Interviewer: A loop phenylalanine sits amid the site on our target, a globin from Actinomycetes.

Target sequence: MTPEHIALVTASAARLRDRLPEIADAFYRRLFAAHPQLRALFTTDQTLLRTKFAEELHAIVQTIPDFPGFVDRTRALGARHAGYHVRAEHYALVREALLTTLAESVAPQDWTEETATAWRLAYDLTAEAMMLGAAKP

Starting minibinder: MEEEEAIELIKKLSPSQRRLLLQYLEFKKKGIKAPSKSSLKKAFKSKSAVEIVEKYGDAGMKILKKF

A model of the two together, with the target as the first chain:
């Protein structure tokens, strides 16, 4: 991942900021339609789901430039998720749902191949750090 | 050989630690924020990761790309 990728993710996120509740709803609808078994891992409180979606997306975008801090925070989050039976395969399912939802939510002229690559790399770094935290006994 | 030493340290890392360490070294080379040594140790919780950064830098990054 390069500084240019960080800039693309930041610009993309800024364009989506006013629509995050709508995008969160679309994301969870897609995730649970494709993978109903994941519903038990999430609260039924729609407002809380929207808030968590926005907070996690914002954390990815804003903390990657402070990479040791990003890894530390995300690793700690992953350790907490291990206690809630979140596994490595779940991160891949979330990635598919997230990237598809973002691609559908951004205007076609704003969703370039490089922007899609930047978001994939950002999510993959997040998933790596989450799994690092979850792997420790 | 020093390259062999770096390889042995990298072998002690998990795949996730290798990918995250590689990304850290790439950002460091590009001049993105230089964190303290304590931040690095806290983030990776690995003596091997800290040693790779301190002793092997660019050589460590080149080897990590091959893994």
């Amino acid at each position: 991942m390069t500084p240019e990728h960080i800039a693309l993710v930041t610009a993309s996120a800024a364009r989506l900021r006013d629509r995050l509740p709508e995008i969160a709803d679309a994301f969870y609808r897609r995730l649970f339609a494709a993978h109903p078994q994941l519903r038990a891992l999430f609260t039924t409180d729609q407002t809380l789901l929207r808030t968590k979606f926005a907070e996690e997306l914002h954390a990815i975008v804003q903390t990657i430039p402070d990479f040791p801090g990003f890894v530390d925070r995300t690793r700690a989050l992953g350790a907490r998720h291990a206690g809630y039976h979140v596994r490595a395969e779940h991160y891949a399912l979330v990635r598919e749902a997230l990237l598809t939802t973002l691609a559908e939510s951004v205007a076609p002229q704003d969703w370039t191949e490089e922007t899609a690559t930047a978001w994939r790399l950002a999510y993959d770094l997040t998933a790596e750090a989450m799994m690092l935290g979850a792997a420790k006994p | 050989m020093e390259e062999e030493e770096a390889i042995e340290l990298i072998k002690k890392l998990s795949p996730s630690q290798r990918r995250l360490l590689l990304q850290y070294l790439e950002f460091k080379k590009k001049g993105i924020k230089a964190p303290s040594k304590s931040s690095l140790k806290k983030a990776f919780k690995s003596k091997s990761a800290v040693e790779i950064v301190e002793k092997y830098g660019d050589a460590g990054m080149k080897i990590l790309k091959k893994f």

How does the binder meet it?

Designer: The binder's second helix lies across target Phe67 and Glu128, while its third reaches target Asp72 and Arg75. All structures and outcomes here are a model's predictions, plausible but unverified by measurement.

Interviewer: The first round is Q23E+I32K+V53L. Binder Gln23 hydrogen-bonds to the target's Met1 backbone, Ile32 touches target Pro3 and Pro65, and Val53 has no steady contact. What happens to the interaction?

Designer: It is predicted to loosen. No reliable pose emerges, so the cause is unclear.

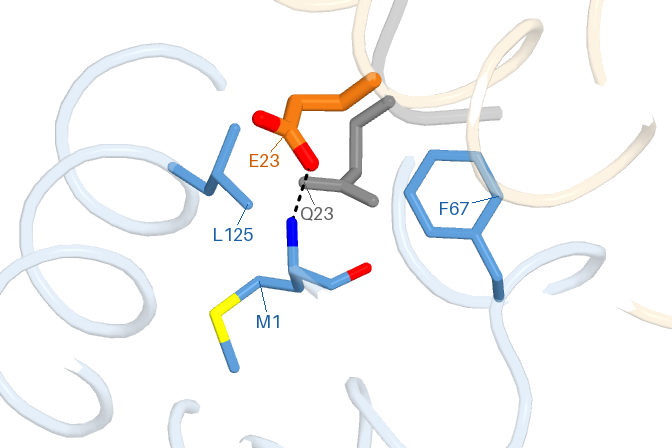
Q23E near target Met1, Phe67 and Leu125, with the old side chain gray, the new orange and target residues blue. Each close-up shows one of several predicted models, with close polar atoms joined by dashes; a bond that most other predictions lack is treated as absent in the text.

Interviewer: In S16H+K30S, binder Ser16 starts out hydrogen-bonded to target Glu128, and Lys30 touches target Pro3. Is the binder improved?

Designer: It appears so, and this becomes the current lead. His16 keeps the bond and adds target Met131 and Leu132, while Ser30 retains its predecessor's contact. The ring's extra coverage may help, though neither substitution is isolated.

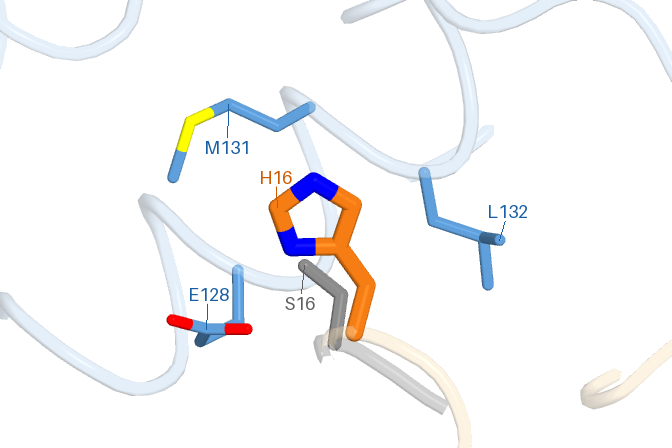
S16H with target Glu128, Met131 and Leu132.

Interviewer: H16R+L20M+K45R changes that histidine, binder Leu20, which rests on target Val71, Glu128, Ala129 and Leu132, and binder Lys45, beside target Arg75. What does it do to affinity?

Designer: Lowers it, in the prediction. The arginines form salt bridges with target Glu128 and Asp72, but Met20 trades target Val71 and Leu132 for Phe67 and Leu125. Other contacts vanish too, perhaps outweighing the bridges.

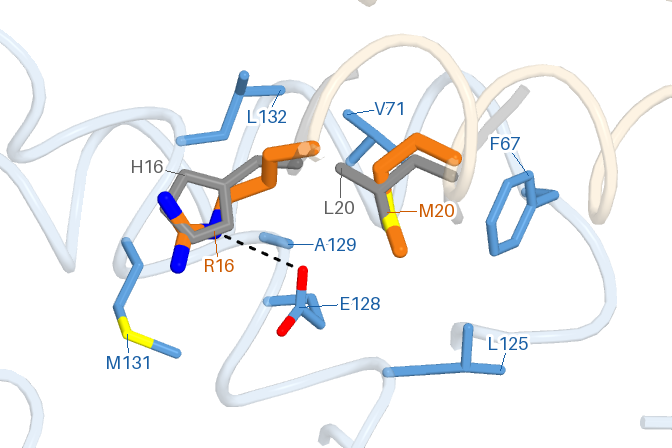
L20M and H16R with target Val71, Glu128 and Leu132.

Interviewer: P35S replaces a binder loop proline lying against target Pro68. Does the binder attach better?

Designer: Yes, it is expected to, and Ser35 joins the current lead. It keeps that contact, and binder Leu20 now reaches target Phe67. A more flexible loop may let the binder settle.

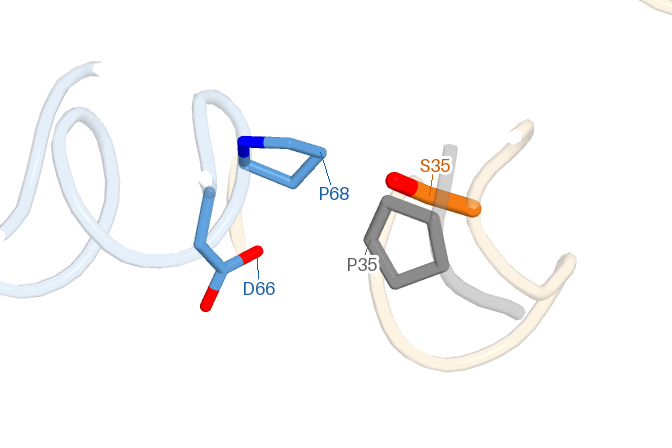
P35S with target Asp66 and Pro68.

Interviewer: My budget covers only improvements. Does F27Y qualify? Binder Phe27 nestles among target Met1, Thr2, Ile6, Ile64 and Phe67.

Designer: It doesn't; computed binding falls sharply. Tyr27 loses target Met1 and Thr2. This largely greasy pocket probably accommodates the added hydroxyl poorly.

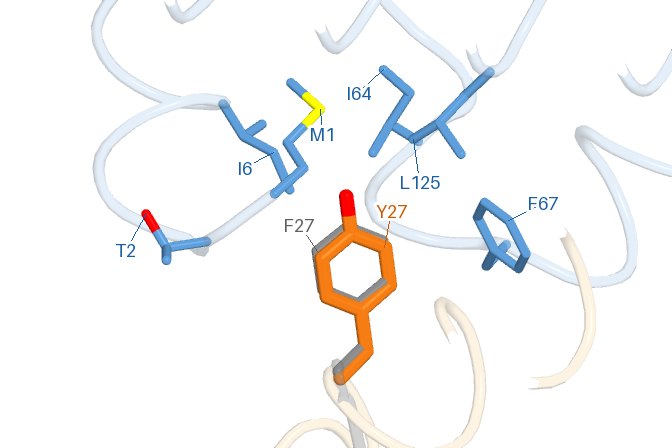
F27Y with target Met1, Ile6, Ile64 and Phe67.

Interviewer: F27N+A43V changes the same phenylalanine and binder Ala43, which touches target Pro68 and Val71 and bonds through its backbone to target Arg75. Improvement or liability?

Designer: A large predicted liability. Val43 keeps those contacts, but Asn27 only grazes the pocket, suggesting it is too small and polar.

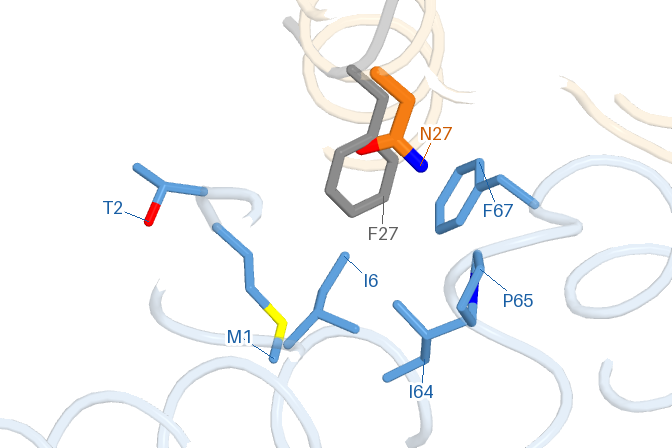
F27N with target Met1, Ile64 and Phe67.

Interviewer: L40G+A43L+K45Q replaces that alanine, binder Leu40, which brushes target Pro68, and the lysine beside target Arg75. What happens to the interaction?

Designer: It loosens in the model. Leu43 preserves the alanine's contacts, Gly40 has no steady partner, and Gln45 hardly reaches target Arg75. Glycine may destabilize the third helix, but the effects are entangled.

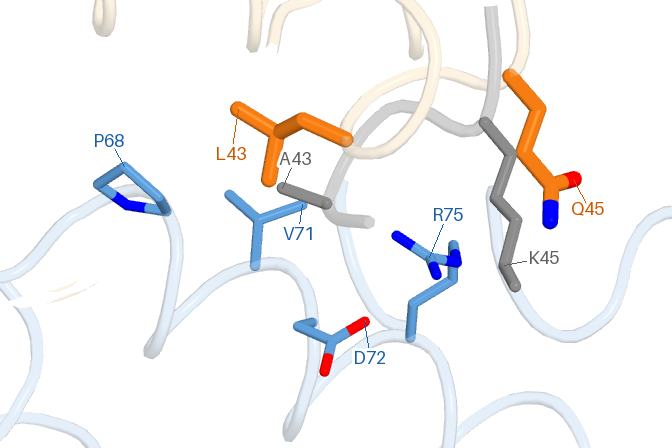
A43L and K45Q with target Pro68, Val71 and Arg75.

Interviewer: H16T+L20F alters two binder residues that both touch target Glu128 and Leu132. Is the binder improved?

Designer: It appears not; predicted binding worsens greatly. Thr16 keeps the hydrogen bond but loses target Met131, and both positions leave target Leu132. Uncovering that hydrophobic patch is a plausible cost.

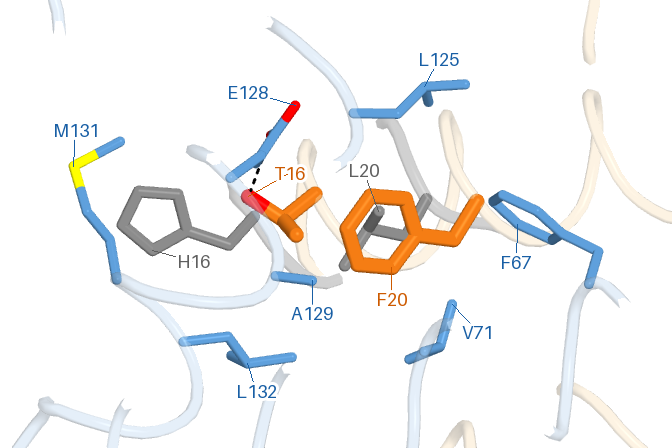
L20F and H16T with target Glu128, Met131 and Leu132.

Interviewer: F27I+K42M+A43S changes the binder's pocket phenylalanine, its alanine on target Val71, and its Lys42, salt-bridged to target Asp72. What happens to affinity?

Designer: Modelled affinity drops steeply, with no dependable pose. Losing both ring and bridge could explain it, but that is conjecture.

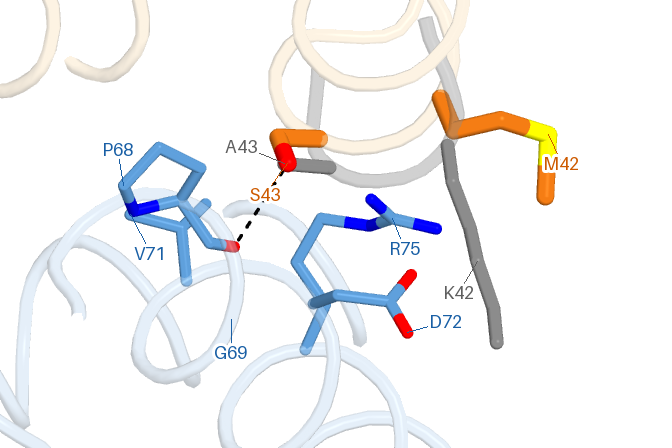
A43S and K42M with target Val71, Asp72 and Arg75.

Interviewer: Q23F+K45Y replaces the binder's glutamine on target Met1, Phe67 and Leu125, and its lysine by target Arg75. Does it attach better?

Designer: No, far less well, by prediction. Tyr45 hydrogen-bonds to target Arg75, but Phe23 keeps only target Leu125. Its ring cannot make the glutamine's hydrogen bond, which probably matters.

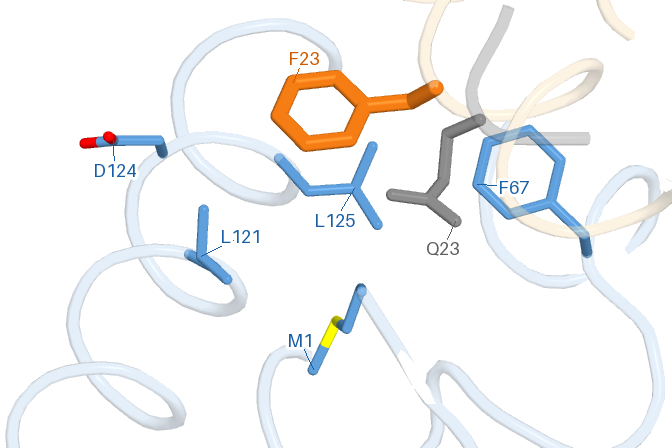
Q23F with target Met1, Phe67 and Leu125.

Interviewer: Consider Q17Y+Y24F+K42R. Binder Gln17 touches target Leu132, Tyr24 covers target Phe67 and Pro68, and Lys42 pairs with target Asp72. Does it merit my budget?

Designer: It doesn't; expected binding goes far down. Those contacts survive, although Arg42 loses a backbone hydrogen bond to target Arg75. That hardly explains so large a drop.

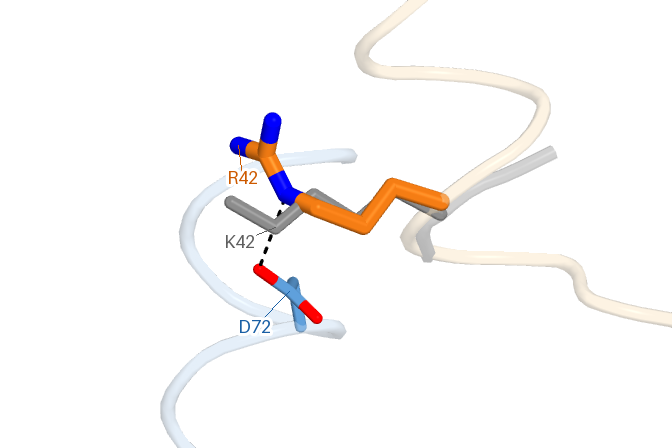
K42R with target Asp72.

Interviewer: L20F+F27V changes two binder residues resting on target Phe67. Help or liability?

Designer: A severe liability in the model, which cannot place the binder reliably. Crowding at one position and underfilling at the other are possible causes.

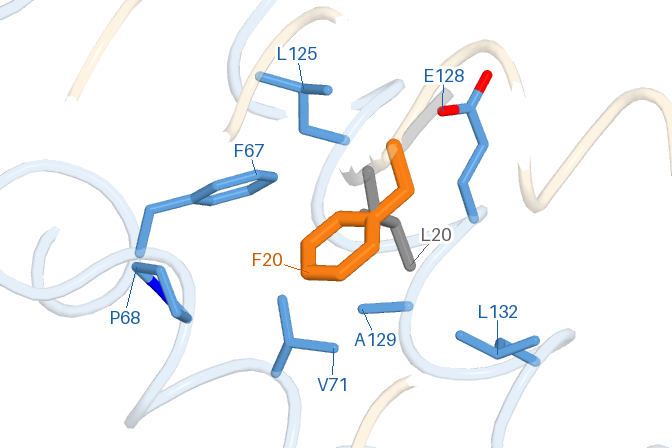
L20F with target Phe67, Val71 and Ala129.

Interviewer: R19V+L20I replaces that leucine and binder Arg19, which leans on target Glu128. What does the interaction do?

Designer: It is computed to loosen. Val19 keeps its contact, while Ile20 loses target Leu132. Branching nearer the backbone may fit less well, though either substitution could be responsible.

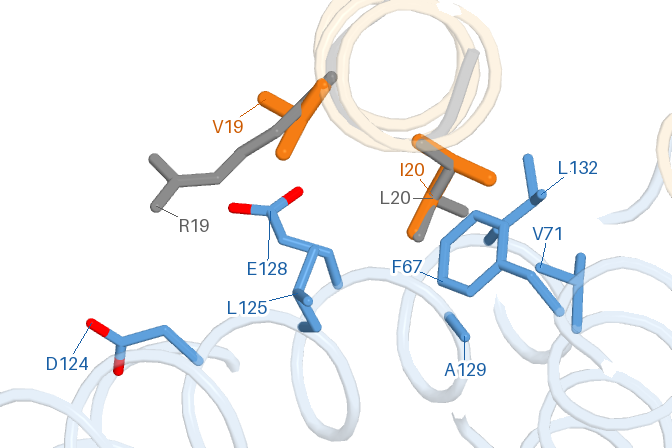
L20I and R19V with target Glu128 and Leu132.

Interviewer: F27M alone changes the binder's ring in the pocket by target Ile6 and Phe67. Is the binder improved?

Designer: It appears not; predicted binding barely changes, so Phe27 stays. Met27 touches only target Phe67, so contacts don't explain the tolerance. Perhaps being flexible and nonpolar suffices.

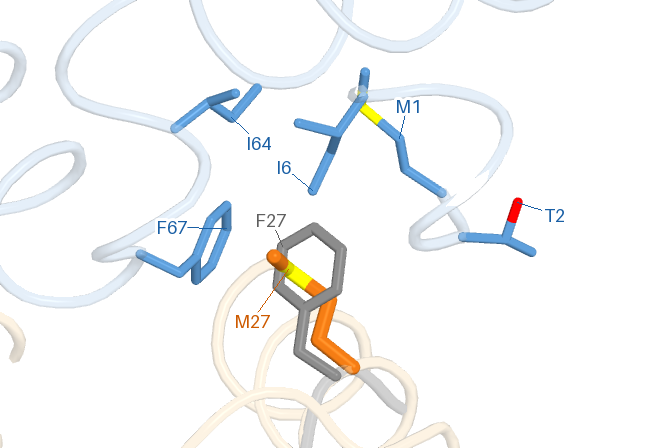
F27M with target Ile6, Ile64 and Phe67.

Interviewer: K47E reverses the charge of binder Lys47, which has no lasting target contact. What does it do to affinity?

Designer: Leaves predicted affinity about unchanged, and it isn't kept. Glu47 finds no partner either, presumably being too distant.

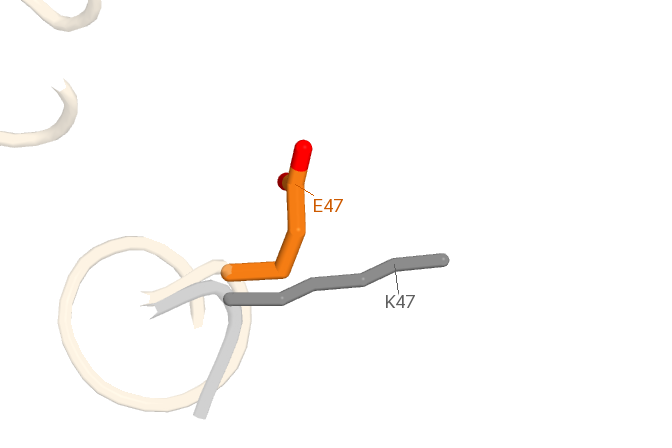
K47E, with no target residue near enough to draw.

Interviewer: In M1S+K45L+I63V, binder Met1 and Ile63 lack steady contacts, while Lys45 lies against target Arg75. Does the binder attach better?

Designer: Yes, in the prediction, and all three enter the current lead. Only Leu45 touches the target, still at Arg75, plausibly relieving repulsion between positive charges. It isn't isolated, though, and glutamine and tyrosine also remove that charge in combinations that fare worse.

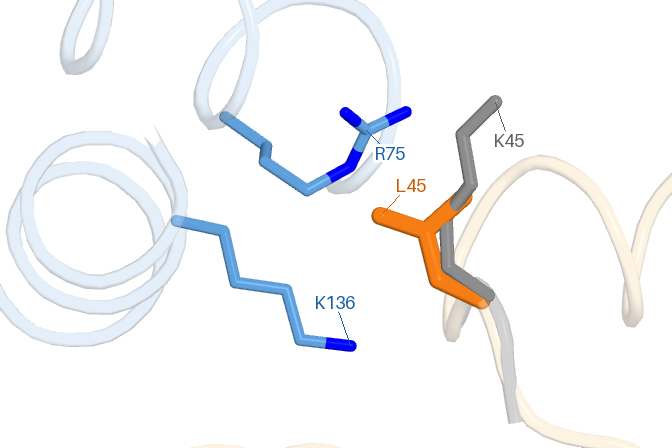
K45L with target Arg75 and Lys136.

Interviewer: Q23M replaces the binder glutamine bonded to the target's Met1 backbone. Does it qualify for funding?

Designer: It doesn't; computed binding plunges. Met23 gains target Asp124 and Glu128 but loses that bond. Binder Ser30 bonds to the same backbone instead, apparently without compensating, which suggests the glutamine's polar tip matters.

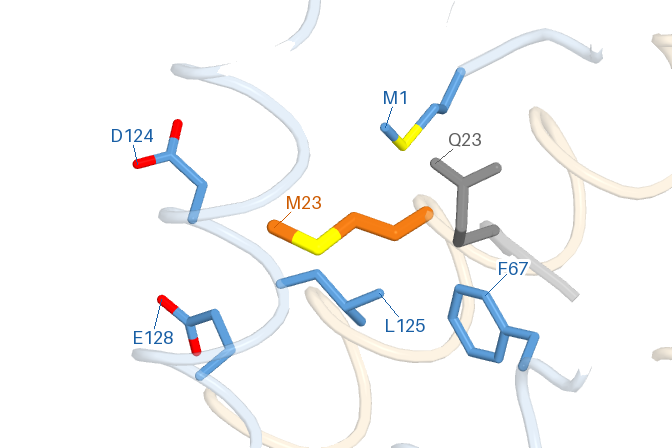
Q23M with target Met1, Asp124 and Glu128.

Interviewer: R18K+F27M+A34P changes the binder's pocket phenylalanine plus its Arg18 and Ala34, neither in steady contact. Improvement or liability?

Designer: A predicted liability. Met27 again touches only target Phe67, and binder Ser35 leaves target Pro68. Since F27M alone is neutral on an earlier lead, loop stiffening by Pro34 is a suspect, though unproven.

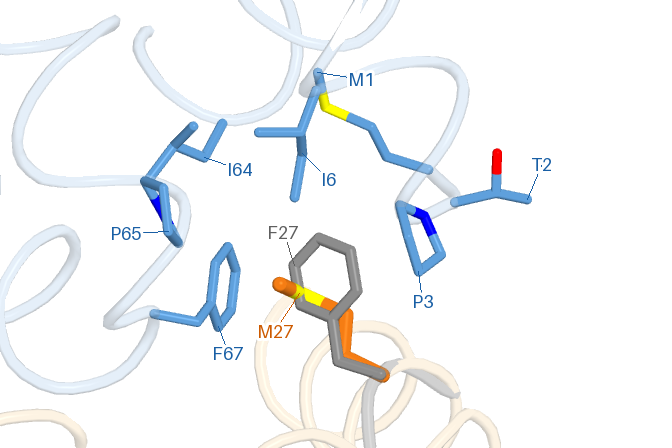
F27M with target Met1, Ile6 and Phe67.

Interviewer: Which design is best overall?

Designer: The one carrying M1S+S16H+K30S+P35S+K45L+I63V, predicted to be far better than the start, with a confidently modelled interface.

Its sequence: SEEEEAIELIKKLSPHQRRLLLQYLEFKKSGIKASSKSSLKKAFLSKSAVEIVEKYGDAGMKVLKKF

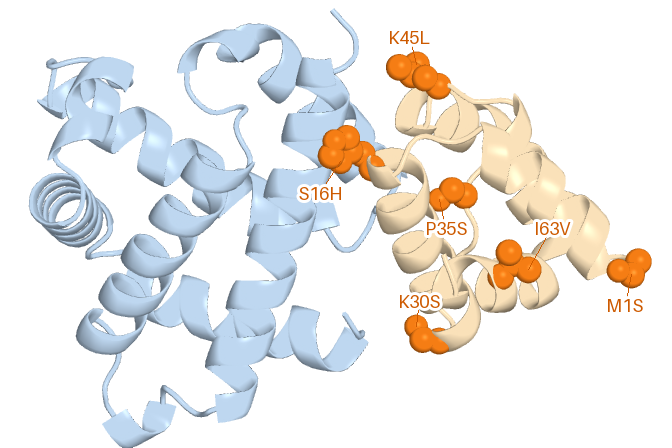
The final complex, with the target pale blue, the binder pale orange and changed side chains as orange spheres.

Interviewer: What does this target want from a binder?

Designer: The predictions favor surrounding target Phe67 with binder Leu20, Tyr24 and a nonpolar residue at 27, phenylalanine or possibly methionine, while Gln23 bonds to the target's Met1 backbone. At the edges, they favor binder His16 over target Glu128, Met131 and Leu132, Ser35 by target Pro68, Lys42 paired with target Asp72, and probably an uncharged Leu45 against target Arg75.

They disfavor a hydroxyl on the binder's ring at 27 and hydrophobic replacements at 23. Less certainly, because those substitutions come in groups, they also argue against short polar or beta-branched residues at 27 and against reshaping Leu20.